Q: The target is an NAD(P)-binding domain-containing protein from Arthrobacter zhaoguopingii, and the binder is a nanobody.

Target sequence: MTTATSGSTPNDGALRVGWVGLGDQGAPMARAIIQAGFELNIWVRRETSLAALEGLPYVRQATLSDLGMVSDIVGLCLREDSDIEDVLTTGGLLASLKPGTILINHGTGLPGYASSLADRAARAGVVVLDAITPST

Starting nanobody: QVQLVESGGGLVQAGDSLRLSCAASGRTDSIIYMGWFRQAPGKERERVASIRLSSGSTDYADSVKGRFTISRDNAKRTLYLQMNTLKPEDTAVYYCAAVPRRGSPYWGQGTQVTVSS

Here is the predicted structure of the unmutated complex.
């Protein structure tokens, strides 16, 4: 039996998860994260996408900047590299991420894009992981 | 509920210094992370400097490293941004932000900083 001493835990509380992408693959992953007990923070381009999480305890973030500020891990489940770029760059997500944030890309794109993304994120102190096992 | 009020902005010349203040009030005991953000006209809001309250760990955007210093006075519940060697490129509205343990960030109303050449 493991006991934690509340007065000696030097942390900011529980891990906070950010999420973008509630399509056929993304919605089940988002639901699993909520069911595992994490605070799930969601940004959606269209409010109707939130129907996939109806009845579940998520926190909607009004902007991608807000999403980045609150998240310790961010999952992206988007179809194309251009969608990822729109969210990260045009939407301001990458600029709002805290140093030490882990970005998990569940999409599959061109090898050049994946390398470029990892390099840009690393300059901001952000580690990018691919959820698919890529060859390098 | 947390309220953030920025002050200390103004018009200065390139090379000058300014110190911004952010007074926090309300239920601030749940705040774990604070920062300064800025937004120039036609640009996205960007993080300038931040501090993690549990550790005191700070971080800075590359464009301001060595020139800006974030600090906090816990007794006064005030966050500061010391801005030295200001450049015209630093012209923006500066916002204070506070991140609670749960939920969404709190934002101040912003203070204008204008740096003329």
């Amino acid at each position: 039996m493991t006991t934690a001493t509340s007065g000696s835990t030097p942390n900011d509380g529980a891990l906070r998860v950010g999420w973008v992408g509630l399509g056929d693959q993304g919605a089940p992953m988002a639901r699993a994260i909520i069911q595992a007990g994490f605070e799930l923070n969601i940004w959606v381009r269209r409010e109707t996408s939130l129907a996939a999480l109806e009845g579940l305890p998520y926190v909607r973030q009004a902007t991608l900047s807000d999403l980045g500020m609150v998240s310790d891990i961010v999952g992206l489940c988007l179809r194309e590299d251009s969608d990822i770029e729109d969210v990260l760059t045009t939407g301001g997500l990458l600029a709002s991420l805290k140093p030490g944030t882990i970005l998990i890309n569940h999409g599959t794109g061109l090898p050049g894009y994946a390398s470029s993304l990892a390099d840009r994120a690393a300059r901001a102190g952000v580690v990018v992981l691919d959820a698919i096992t890529p060859s390098t | 509920q947390v309220q953030l009020v920025e002050s200390g902005g103004g018009l200065v010349q390139a090379g000058d210094s300014l110190r911004l203040s952010c007074a926090a009030s309300g239920r601030t005991d749940s705040i774990i992370y604070m920062g300064w953000f800025r937004q120039a006209p036609g640009k996205e809001r960007e993080r300038v400097a931040s501090i993690r309250l549990s550790s005191g760990s700070t971080d800075y955007a590359d464009s301001v490293k060595g020139r800006f210093t974030i600090s906090r006075d816990n007794a006064k519940r005030t966050l500061y941004l010391q801005m030295n060697t200001l450049k015209p490129e630093d012209t923006a509205v500066y916002y204070c932000a506070a991140v609670p343990r749960r939920g969404s960030p709190y934002w101040g109303q912003g203070t204008q900083v204008t740096v003329s050449s």

How does this design sit?

A: Every structure and outcome here is computed, with no measurement behind it. Numbering runs sequentially along each chain. The binder's CDR3 backbone hydrogen-bonds to target R16, while its F37, A97, V99, P105 and W107 gather around target M69. CDR1 and CDR2 reach the target's D12, K98 and P99.

Q: Does R52P, in CDR2, enhance binding?

A: No, predicted binding falls sharply. R52 forms a salt bridge with target D12, whereas the variant cannot be placed reliably. Proline removes the charge and may distort the loop.

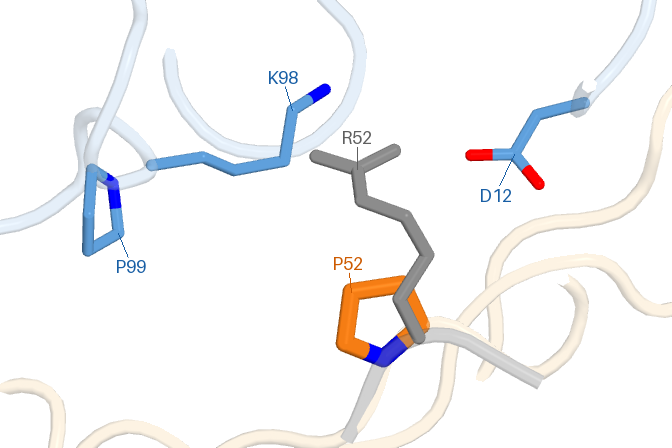
R52P overlaid on the parent pose, with the old side chain gray, the new one orange and target D12, K98 and P99 blue. Here and below, any dashes link polar atoms that lie close in one sampled model; the text goes by what most predictions agree on, which may be fewer bonds.

Q: Evaluate V99T in CDR3: better binder, worse, or equivalent?

A: Better, by prediction. Valine rests against target M69 and V70. Threonine, similar in shape, keeps the V70 contact and hydrogen-bonds to the M69 backbone, which probably explains the gain. This becomes the parent sequence.

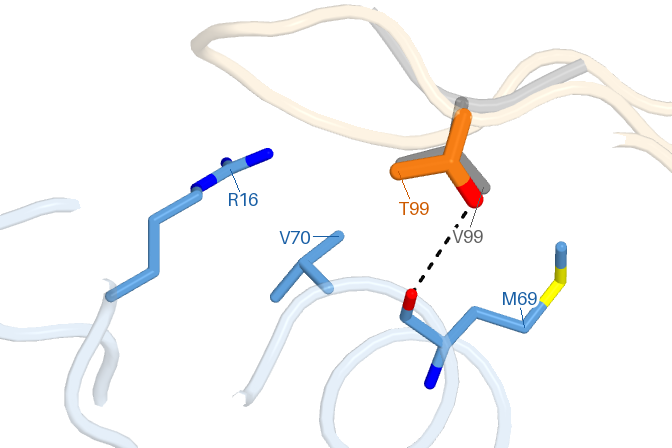
V99T with target R16, M69 and V70.

Q: Tell me whether P100D, next door, leaves binding better or worse.

A: Much worse in the model. P100 makes a backbone hydrogen bond to target R16, and with aspartate no dependable pose emerges. Proline's rigidity may hold CDR3 in shape for that bond.

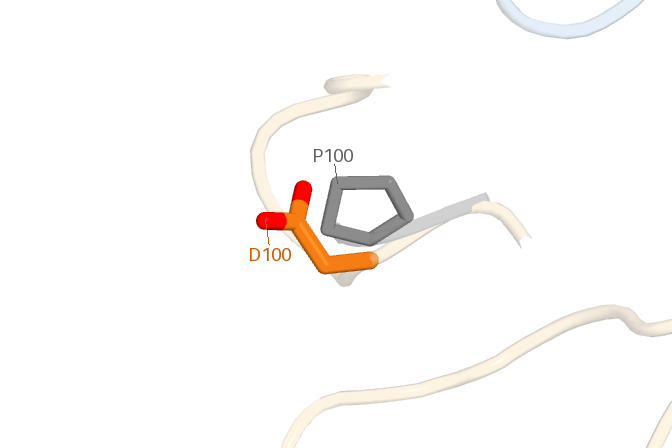
P100D overlaid on the parent pose, with no target residue close enough to draw.

Q: Should Y33W, in CDR1, go into affinity maturation?

A: No; it is predicted to undermine binding. Both rings lie against target M69 and K98, so the contacts do not explain the loss.

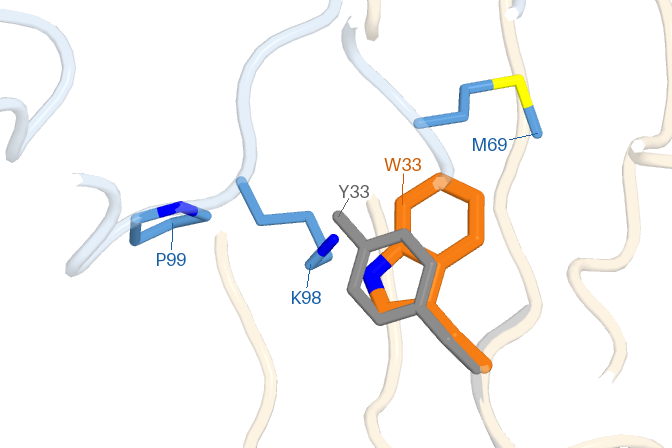
Y33W with target M69, K98 and P99.

Q: In which direction do S55Y, T99A and R102K together push binding?

A: Steeply downward, as modelled. In CDR2, Y55 only grazes target P10 and N11, where serine had no stable contact. In CDR3, K102 brushes target R16 and E39 as arginine did. A99 touches target M69 but gives up the hydrogen bond and the V70 contact. That is a plausible cause, though this trial cannot separate the mutations.

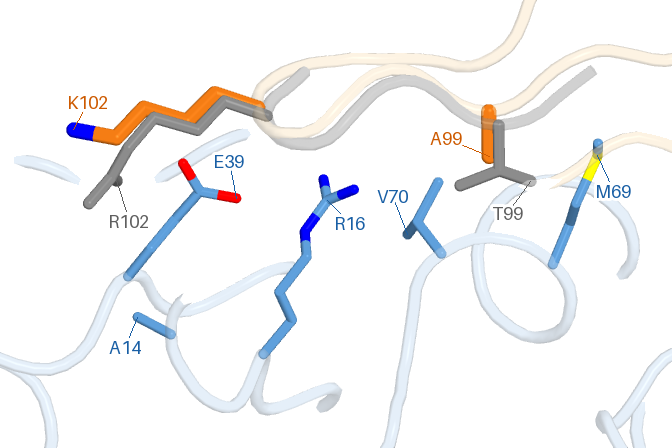
T99A and R102K with target R16, E39, M69 and V70.

Q: Does combining Y33F, S50Y and R102I enhance binding?

A: No, expected binding drops greatly, with no trustworthy pose. The mutations remove a hydroxyl near target M69 and K98, add CDR2 bulk near target P99, and remove a positive charge near target E39. Any could contribute.

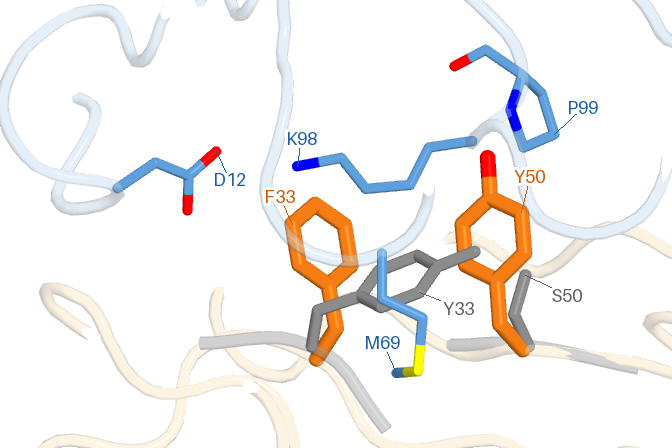
Y33F and S50Y overlaid on the parent pose, with target D12, M69, K98 and P99.

Q: How does S50W compare with the parent sequence?

A: It is a worse binder in the prediction. Serine just skims target P99. Tryptophan reaches target M69 and K98, but binder Y33 loses its hold on M69, suggesting that the two rings compete for space.

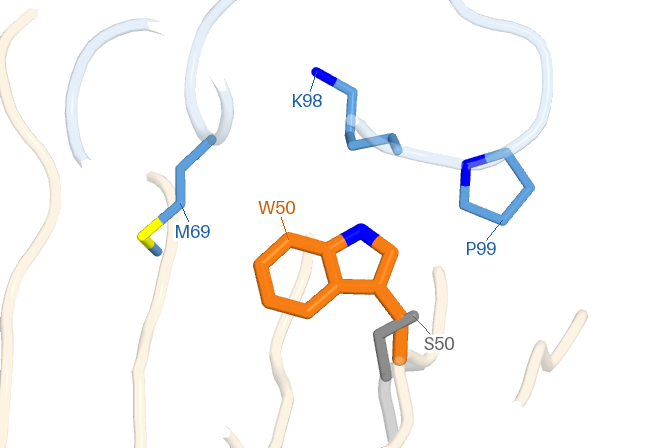
S50W with target M69, K98 and P99.

Q: Does S104F, in CDR3, leave binding better or worse?

A: Far worse, as computed. Serine hydrogen-bonds to target Q61. With phenylalanine the nanobody shifts, the ring lands on target I102, and the binder's I32 and R52 lose target D12. The ring probably cannot fit the original site.

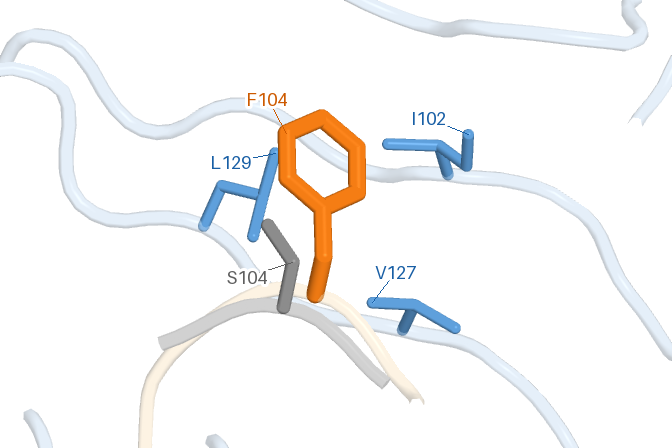
S104F with the old binder overlaid on the new pose, near target I102, V127 and L129.

Q: Should P100Q be carried into maturation?

A: No; it seems to weaken predicted binding. Glutamine keeps the backbone bond to target R16, but neighboring R101 loses target G13. As with aspartate, a looser loop could be responsible.

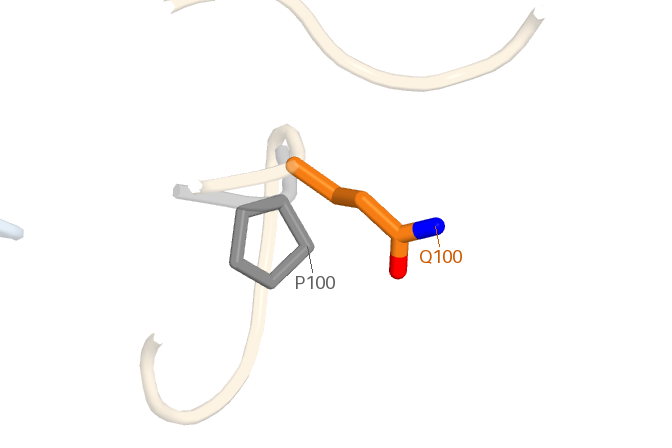
P100Q, with no target residue near enough to draw.

Q: Which way do I32H, S55L and A98M move binding?

A: Downward, in the model. In CDR1, isoleucine's contact with target D12 gives way to histidine's glancing touch on K98. Neither L55 nor CDR3's M98 holds the target, whereas A98 grazed M69. Binder R52 also switches its salt bridge from target D12 to D72. No single mutation can be blamed.

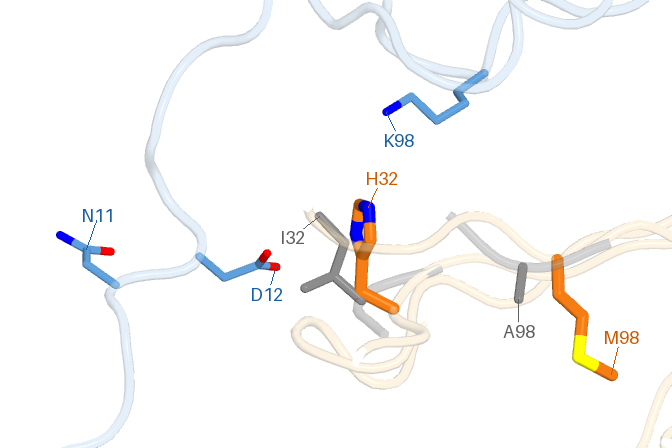
I32H and A98M with target N11, D12 and K98.

Q: Does S104E enhance binding?

A: No, it is predicted to reduce binding greatly. Serine's bond to target Q61 gives way to an unresolved pose. Glutamate may be too long here, and its charge could be unwelcome near target D66.

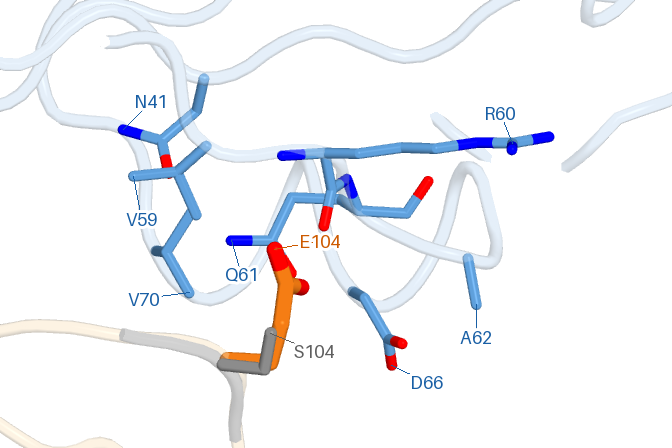
S104E overlaid on the parent pose, with target R60, Q61, D66 and V70.

Q: Evaluate I32T, G56D and D59W together.

A: A better binder, by prediction. T32 retains the contact with target D12, and CDR2 position 56 stays off the target. Also in CDR2, W59 covers target P99 and A124, where aspartate met only P99. Binder Y33 gains target P99, and R47 bonds to the target's L97 backbone. The broad ring is a likely contributor, but its share is not isolated. All three enter the parent sequence.

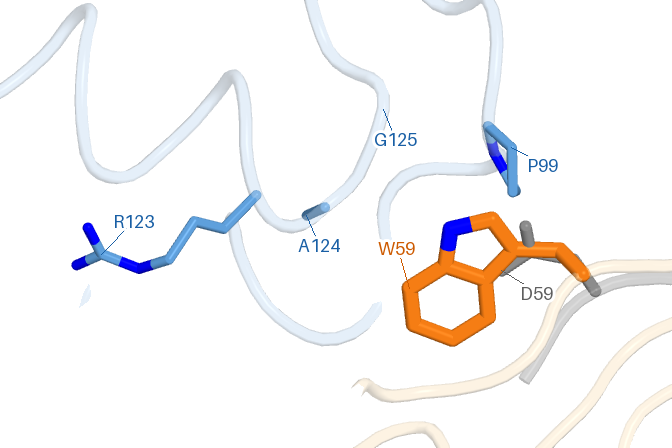
D59W with target P99, R123, A124 and G125.

Q: Is binding better or worse with W59I?

A: Much worse, the model says. Isoleucine keeps target P99 but loses A124. Despite some new contacts elsewhere, binder R47 and R52 lose their grip on P99, and Y33 loses target M69. This patch apparently needs a broad surface as well as hydrophobicity.

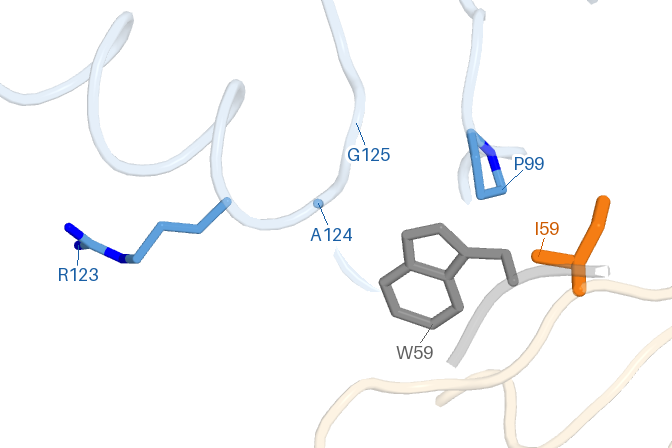
W59I with target P99, R123, A124 and G125.

Q: Should S104G go into the maturation round?

A: Yes; it is expected to boost binding. Glycine gives up the hydrogen bond to target Q61 and only skims Q61 and V70. However, binder A97 gains contact with target M69, and R52 no longer sits close to the like-charged target K98. Removing the side chain may let CDR3 settle more comfortably. G104 joins the parent sequence.

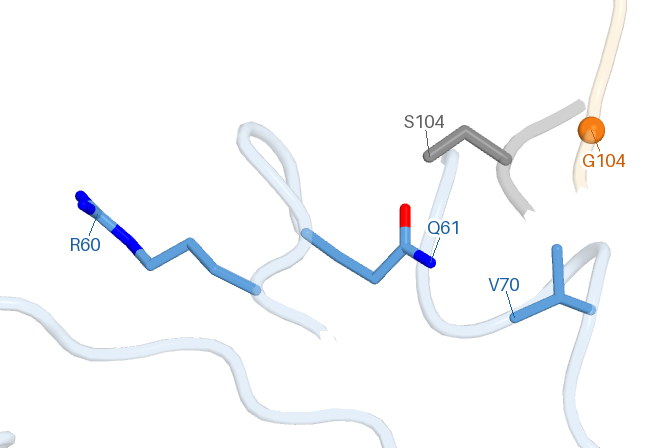
S104G with target R60, Q61 and V70.

Q: In which direction does S54L, in CDR2, push binding?

A: Nowhere; predicted binding stays about level. Neither residue holds a stable target contact in this background, so S54 stays.

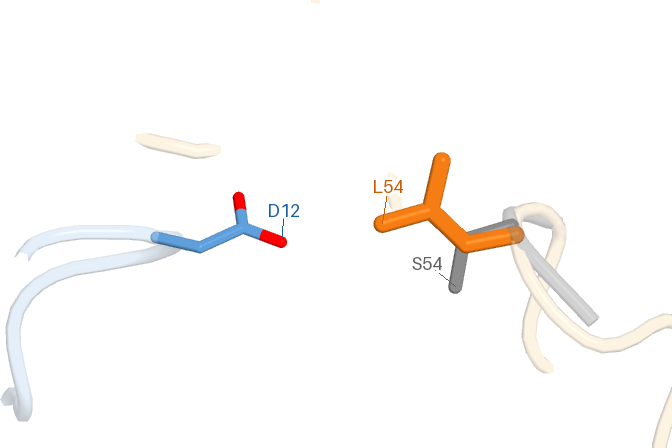
S54L near target D12.

Q: Does G104N enhance binding?

A: No, modelled binding falls steeply. Asparagine hydrogen-bonds to target Q61 and the R60 backbone, which glycine's side could not offer. Yet binder Y33 and R52 lose target P99, and R47 loses its bond to target A124. As with phenylalanine and glutamate, added size here probably disturbs the wider fit.

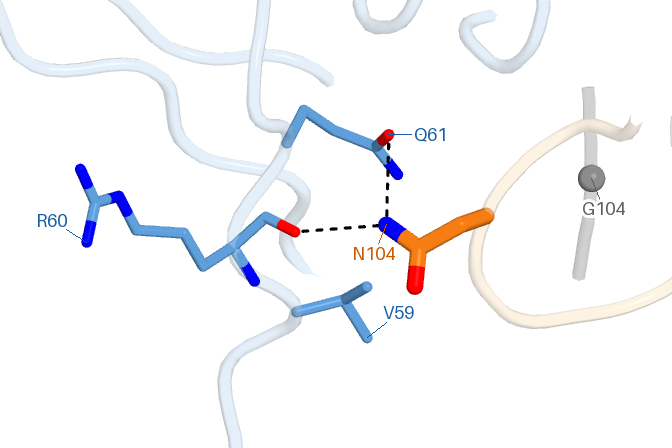
G104N with target V59, R60 and Q61.

Q: Is R52L a better binder, worse, or equivalent?

A: Worse, as predicted. In this parent, R52 hydrogen-bonds to the backbone of target P99. Leucine's side chain cannot do that and finds no lasting contact, while binder A97 loses target M69. The position seems to benefit from a long polar side chain.

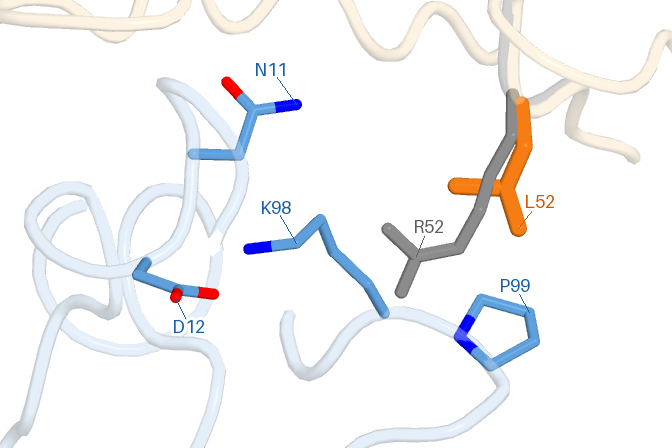
R52L with target N11, D12, K98 and P99.

Q: Which design comes out best overall?

A: The one carrying I32T, G56D, D59W, V99T and S104G. Its predicted binding is far better than the starting design's, and its interface is modelled with confidence.

Final sequence: QVQLVESGGGLVQAGDSLRLSCAASGRTDSITYMGWFRQAPGKERERVASIRLSSDSTWYADSVKGRFTISRDNAKRTLYLQMNTLKPEDTAVYYCAATPRRGGPYWGQGTQVTVSS

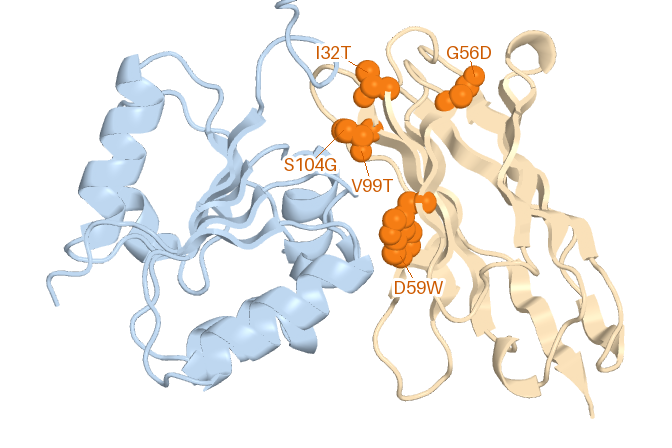
The final complex, with the target pale blue, the binder pale orange and side chains changed from the start as orange spheres.

Q: What does this target want from a binder?

A: The predictions favor close packing around target M69, supplied by the binder's Y33, F37, A97, P105 and W107. Threonine at binder position 99 adds a hydrogen bond to the M69 backbone while still touching V70. The CDR3 backbone runs along target R16, with proline preferred at 100, while R102 pairs with target E39 and W107 bonds to target D66.

Around target P99 and A124, they favor a broad aromatic at binder position 59, with arginines at 47 and 52 bonding to the target's backbone. Binder position 104 does best as glycine.

They disfavor replacing binder P100 or R52, putting tryptophan at 33 or 50, shrinking W59 to isoleucine, and placing anything larger than serine at 104, even when it makes extra hydrogen bonds.